Nanobody design against a restriction endonuclease domain-containing protein

The target was a restriction endonuclease domain-containing protein from Halochromatium sp., possibly a single domain of it.

Target sequence: MLSDLDGDLGSVLQERFALLNQRHSFKPGDLVCWKPGLKNRRVPAYGNPAVVLEVLEAPITDGETESGSTYFREPLSLVLGLFWDREPGRGDFVAFHFDGRRFEPFEPERA

Starting nanobody, numbered sequentially along the chain: DVQLQESGGGLVQAGGSLRLSCAASGSISDFDMMGWWRQAPGKEREFVARIIIFGGKELADSVKGRFTISIDSAENTLALQMNRLKPEDTAVYYCFAYGGRSYWGQGTQVTVSS

The two are predicted to dock like this:
Amino acid sequence: MLSDLDGDLGSVLQERFALLNQRHSFKPGDLVCWKPGLKNRRVPAYGNPAVVLEVLEAPITDGETESGSTYFREPLSLVLGLFWDREPGRGDFVAFHFDGRRFEPFEPERA
Amino acid sequence: DVQLQESGGGLVQAGGSLRLSCAASGSISDFDMMGWWRQAPGKEREFVARIIIFGGKELADSVKGRFTISIDSAENTLALQMNRLKPEDTAVYYCFAYGGRSYWGQGTQVTVSS
């Protein structure tokens, strides 16, 4: 009946829940990055900025374009622009839809 | 390891249509982006169209209004519908996907005759 792993996991889960619920007011032009532990897409990488292009009043649900389950529908409330860093198309400015709850303001490194 | 296989290329007269398909050996929902690039003889490989998984579609200016990109989730394929084809569209067309790393198909030849 040792559940120290469950206790550690439980605390991490509660912290992630609190972080997810920490809402930010975003506007076009804001720089953002993933909140710690809440990245669910490969791009952008942790620590890499993206720019808010649009904040959607009516979030888009992506389940109808996938063969997946409706249990994993995520409300996509932000359109973010980022620079593609792979070949082909390195340097292209691309736009992705994301759940805005997973993002926080990006703090540029000072010097 | 993911493999991409193009099909649907061939010879068509100007003004005609072709539909390219790209079958993926892994689930398309595991990618962040899929698309089509093309290369004509003596030219650099150029962007044609892409679809962002959980995002929008983007087409090169030279093909807007004539080409349509789509995903068939049930068949696990990426498609490129090419209408009102011009001789300038003659090229090898490559399927592309990004999902942690870049994947390319072997290419399919499209030839548009006058």

All structures and binding outcomes below are computed predictions, not measurements.

Round 1 made the mutation F96->W in the nanobody's CDR3. The starting design, which served as the first template, could not be placed reliably on the target, so F96 had no known partners. The variant was a poorer predicted binder. It had no dependable placement either, leaving no contacts to explain the result.

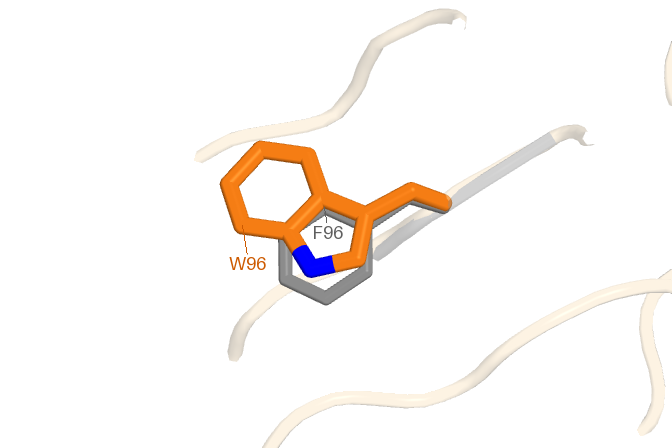
F96->W with the old binder overlaid on the new pose, the old side chain gray and the new one orange; no target residue (blue in these close-ups) is near enough to appear. Only one of the repeated predictions is pictured each time, with dashes for its possible hydrogen bonds; only those that persist from model to model count as bonds in the text.

Round 2 combined M33->V + G99->Q, in CDR1 and CDR3, again without known contacts for the original residues. The pair gave a poorer predicted binder. Its position on the target remained uncertain, and the effects of shortening the methionine and enlarging the glycine could not be separated.

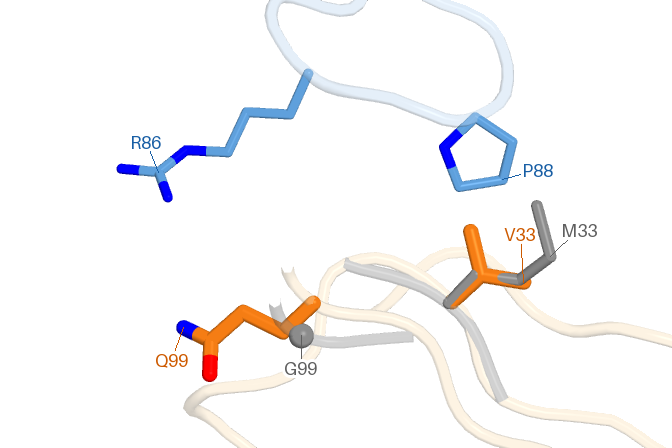
M33->V + G99->Q near target R86 and P88, with the old binder overlaid on the new pose.

Round 3 tried G55->P in CDR2, where the glycine had no established partner. This too was a poorer predicted binder, and no clear binding mode emerged. Proline restricts the backbone, so the loop may have lost a shape that glycine allowed.

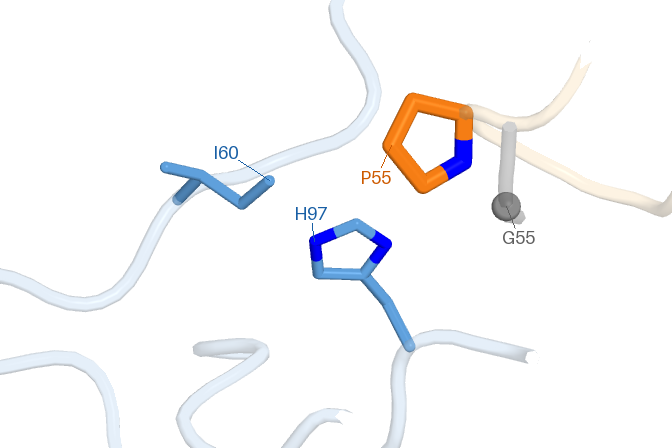
G55->P with target I60 and H97.

Round 4 changed the same glycine with G55->L. The template remained the starting design, as leucine also made a poorer predicted binder with an unresolved pose. That two such different replacements fared badly suggested a need for glycine's flexibility or small size, though no contacts could confirm it.

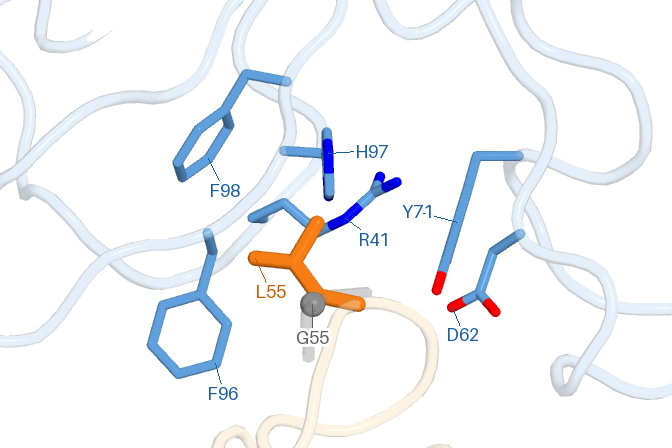
G55->L near target R41, F96 and H97, with the old binder overlaid on the new pose.

Round 5 introduced I52->T in CDR2, at an isoleucine whose contacts were likewise unknown. The result was a better predicted binder and became the template. The nanobody now had a credible pose, with T52 resting against target F96. Threonine keeps isoleucine's branched shape but is smaller and carries a hydroxyl, which may have suited the polar backbone of the target strand there.

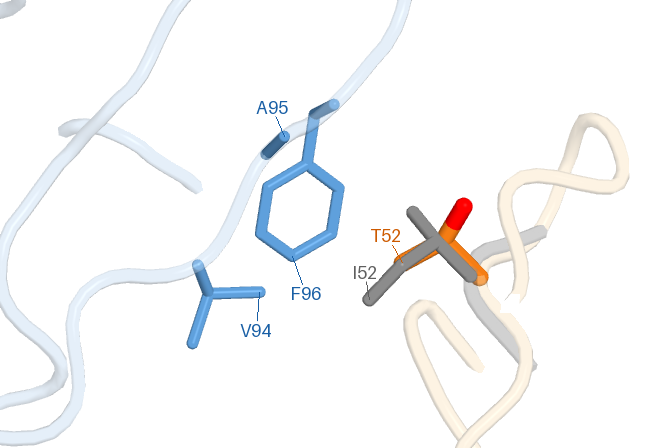
I52->T with target V94, A95 and F96.

Round 6 tested Y98->W in CDR3. The tyrosine lay against target W84 and R86 and hydrogen-bonded to R86. The variant was a comparable predicted binder, so the template was unchanged. W98 retained the packing and extended it to target R42 and V43, while binder R50 gained contact with target D92. The hydrogen bond was gone, however, and its loss may have offset the broader packing.

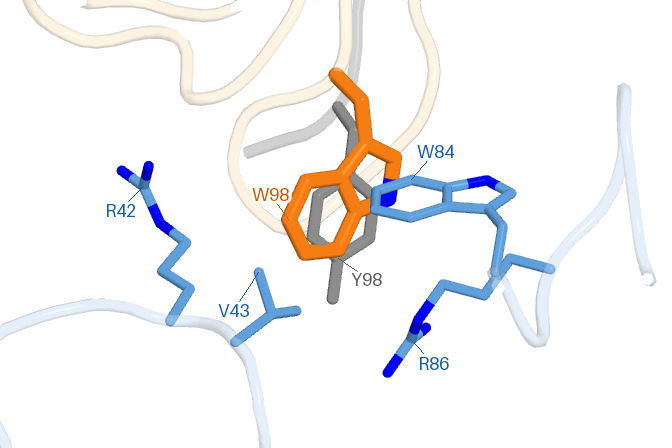
Y98->W with target R42, V43, W84 and R86.

Round 7 paired S29->F + T52->L. In CDR1, S29 had no consistent contact with the target, while T52 touched target F96. Together the mutations produced a poorer predicted binder that could no longer be placed with confidence. Leucine restored a larger, nonpolar side chain like the original isoleucine, a plausible cause, but the new phenylalanine could also have contributed.

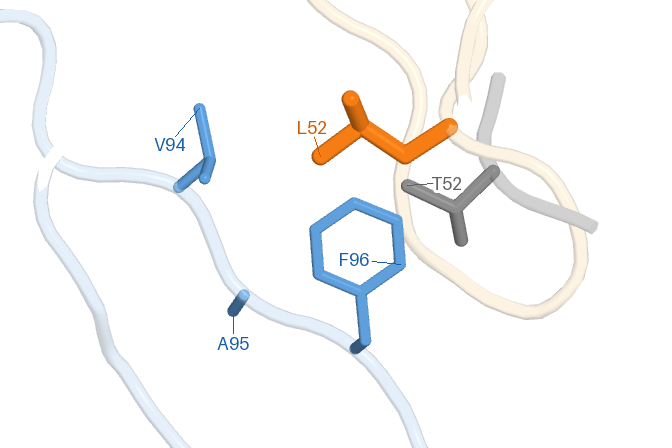
The T52->L mutation with target V94, A95 and F96.

Round 8 made G99->L + S102->E, both in CDR3. G99 only grazed target R42, and S102 hydrogen-bonded to the backbone of target E87. This was a far poorer predicted binder, with no reliable pose. Leucine may have crowded the loop, or glutamate may have lost the hydrogen bond and brought negative charge close to E87. The round could not distinguish these possibilities.

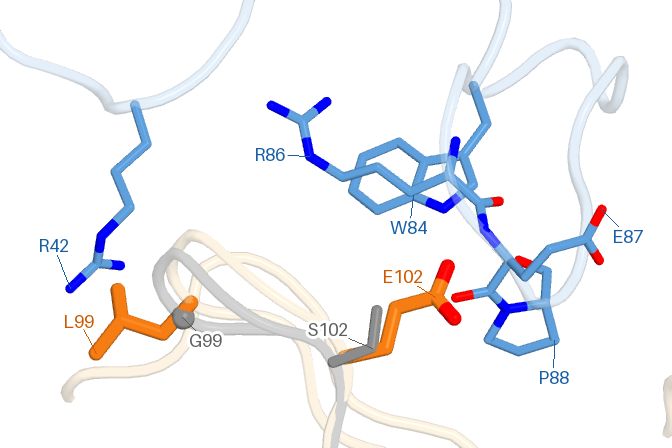
G99->L + S102->E near target R42, R86 and E87, with the variant overlaid on the earlier design's pose.

Round 9 changed that serine alone, S102->N, at its hydrogen bond to the target E87 backbone. Asparagine made a better predicted binder and joined T52 in the template. N102 bonded to the same backbone, so the contacts did not explain the gain. Its short, neutral amide may simply have offered a better reach or angle.

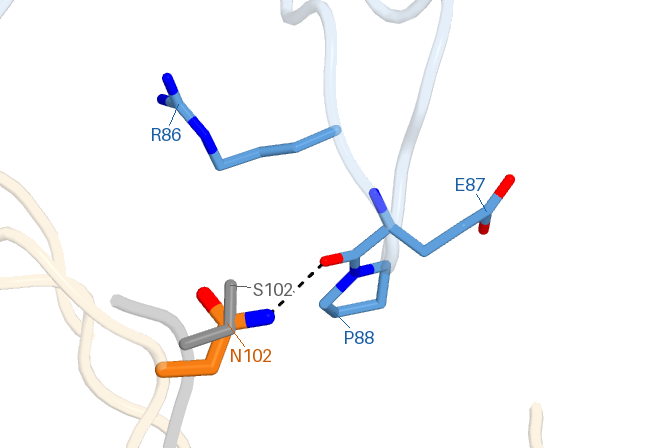
S102->N with target R86, E87 and P88.

Round 10 tried M33->I, replacing the CDR1 methionine that lay against target W84. A far poorer predicted binder resulted, and the pose became uncertain. Both residues are hydrophobic, so shape was the likelier issue. Methionine is long and flexible enough to settle against an aromatic ring, whereas isoleucine is shorter and branches near the backbone, as does the valine tried in round 2.

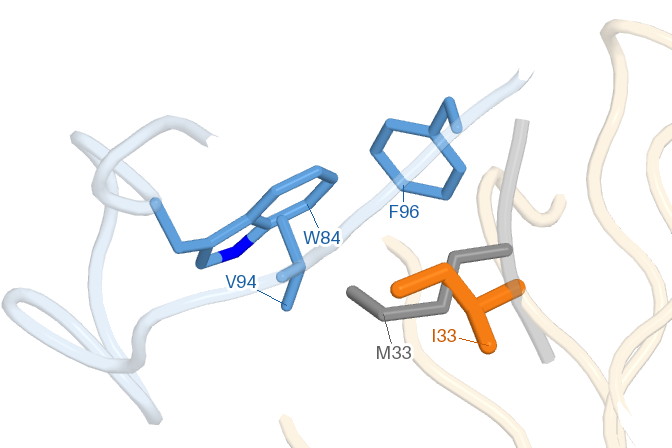
M33->I with target W84, V94 and F96.

Round 11 made R50->M in CDR2. The arginine contacted target D92 and V94 and formed a salt bridge with D92. With methionine, the nanobody was a far poorer predicted binder and lost its defined placement. Methionine can mimic arginine's hydrocarbon stem but not its charged tip, which pointed to the salt bridge as an important anchor.

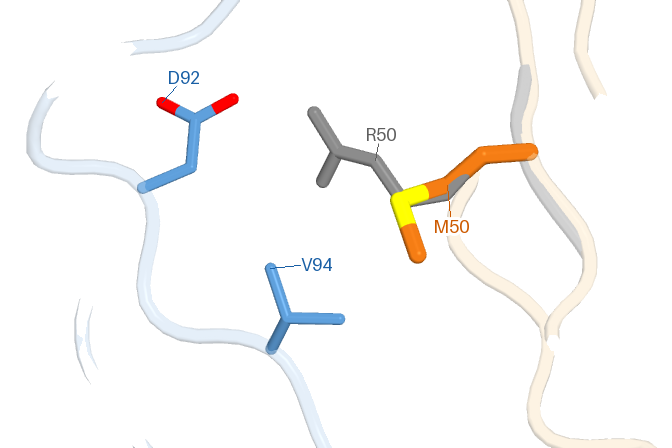
R50->M near target D92 and V94, with the variant overlaid on the earlier design's pose.

Round 12 combined F54->G + Y98->W. In CDR2, F54 pressed against target R41, L76 and H97. Y98 contacted target R42, W84 and R86 and still hydrogen-bonded to R86. The double mutant was a better predicted binder, and both mutations were carried forward. G54 only brushed target I60, L76 and H97, but neighboring binder I53 now reached target R41. W98 lay against target R42, V43, W84 and R86, without the hydrogen bond. Removing the phenyl ring may have let CDR2 settle differently. Tryptophan alone had made little difference on an earlier template, but glycine was never tested alone, so the gain belonged to the pair.

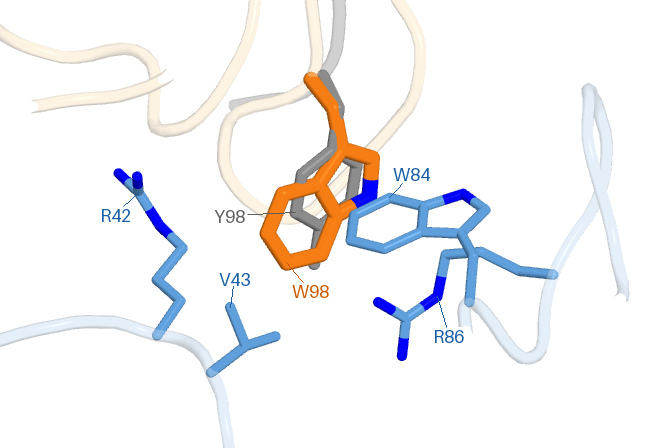
The Y98->W mutation with target R42, V43, W84 and R86.

Round 13 tested N102->R, at the asparagine bonded to the backbone of target E87. The variant proved a far poorer predicted binder, with no trustworthy pose. Although a positive charge might seem suited to a glutamate, the existing bond was to its backbone, and target R86 was next door. With serine and asparagine accepted, and glutamate part of an unfavorable pair, the site appeared to prefer a short, neutral polar residue.

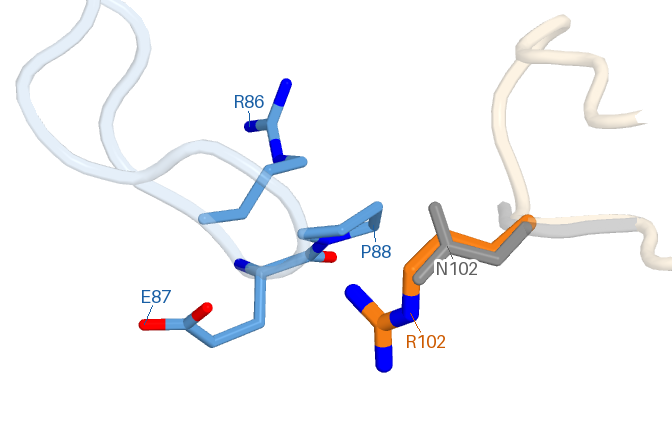
N102->R near target R86, E87 and P88, with the variant overlaid on the earlier design's pose.

Round 14 made T52->V. In this template, T52 hydrogen-bonded to the backbone of target A95 as well as touching target F96. Valine gave a far poorer predicted binder whose placement was unresolved. It is nearly the same shape as threonine, with a methyl in place of the hydroxyl, so the hydrogen bond was probably what mattered. The isoleucine and leucine seen earlier at this position also lacked that group.

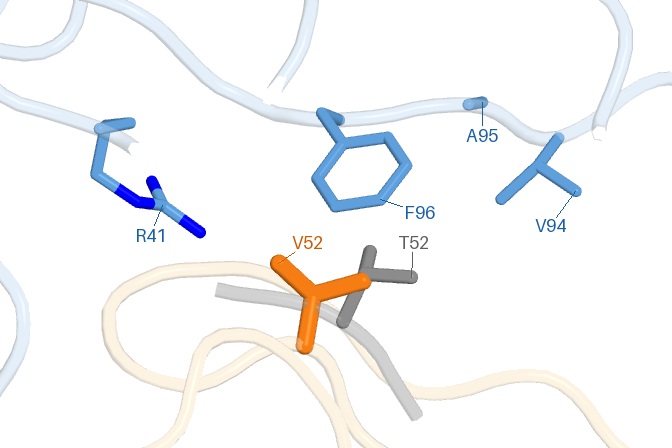
T52->V with target R41, V94, A95 and F96.

Round 15 tried G99->R, where the glycine's backbone now hydrogen-bonded to target R42. The mutant was a far poorer predicted binder and had no dependable pose. Arginine could have been repelled by R42, but the uncharged glutamine and leucine had also appeared in poorer variants, albeit with second mutations. A need for glycine's small size or backbone freedom would fit all three.

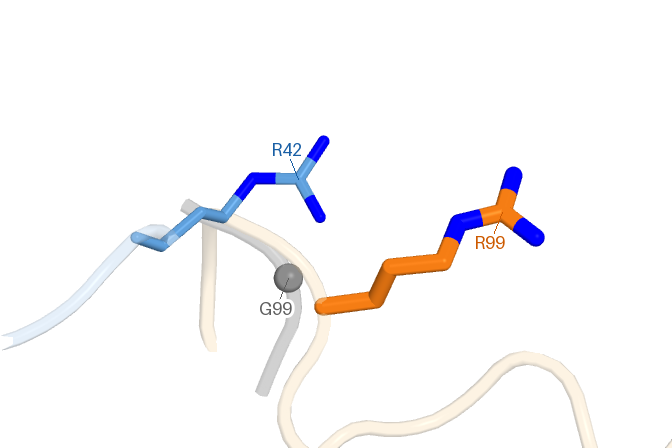
G99->R with target R42.

Round 16 introduced G56->W in CDR2, at a glycine that made only glancing contact with target H97. This yielded a better predicted binder, which became the template. The indole ring lay across target V94 and A95. It probably helped by covering a small hydrophobic patch that glycine had left open, on the strand already engaged by binder R50 and T52.

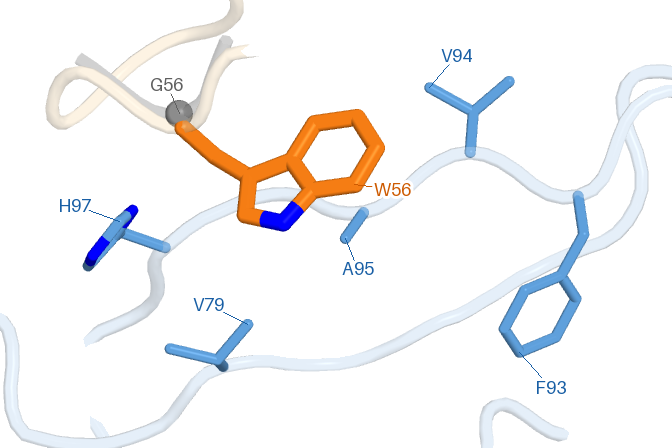
G56->W with target V79, F93, V94, A95 and H97.

Round 17 tested I53->Y in CDR2. The isoleucine touched target R41, and its backbone hydrogen-bonded to that of target H97. The tyrosine variant was a better predicted binder and was kept. Y53 preserved those interactions and reached target F72 and L76, suggesting that the longer aromatic side chain filled hydrophobic space beyond isoleucine's reach. Elsewhere, binder D32 gained a salt bridge with target R41, while binder R19 and S70 gained a salt bridge and a hydrogen bond, respectively, with target E66. These may have shared in the improvement.

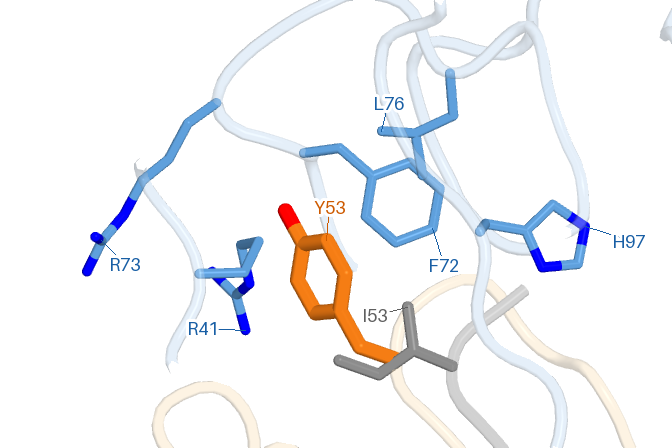
I53->Y with target R41, F72, R73, L76 and H97.

The best design overall was the round 17 variant, carrying I52->T + I53->Y + F54->G + G56->W + Y98->W + S102->N. It was a far better predicted binder than the starting nanobody, and its interface was modelled with confidence.

Final sequence: DVQLQESGGGLVQAGGSLRLSCAASGSISDFDMMGWWRQAPGKEREFVARITYGGWKELADSVKGRFTISIDSAENTLALQMNRLKPEDTAVYYCFAWGGRNYWGQGTQVTVSS

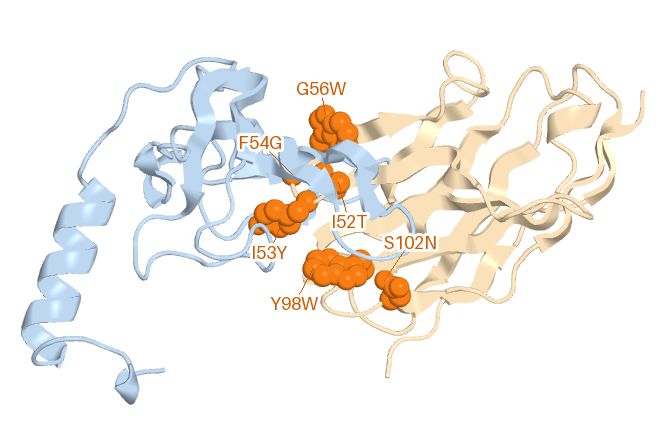
The final complex, with the target pale blue, the binder pale orange and the side chains that differ from the start shown as orange spheres.

The predictions favored a binder whose CDR2 engaged the target strand from D92 to H97 with both polar and hydrophobic groups. They called for a positive charge at binder position 50 to pair with target D92, and a small hydroxyl-bearing residue at 52 to bond to the target A95 backbone. Aromatic residues were favored at 53, against target R41, F72 and L76, and at 56, over target V94 and A95. Glycine at 54 was favored in combination with W98.

Around target W84 to P88, the predictions favored flexible methionine at binder position 33, an aromatic ring at 98 and a short, neutral hydrogen-bonding residue at 102, with asparagine preferred to serine. Glycine was preferred at 99, beside target R42. The final model also paired binder D32 with target R41 and R42, set binder W37, F96 and W104 against target P88, and laid framework residues R19 and S70 to A74 along target T65 to T70. Of these supporting positions only 96 was mutated, before there was a reliable pose, and tryptophan did worse there.

The changes to avoid, according to the predictions, were removing the charge at binder position 50 or the hydroxyl at 52, branching near the backbone at 33, and placing a long, charged side chain at 102. Replacing G99 was also disfavored, as was replacing G55, although that evidence came only from the starting design with its uncertain pose.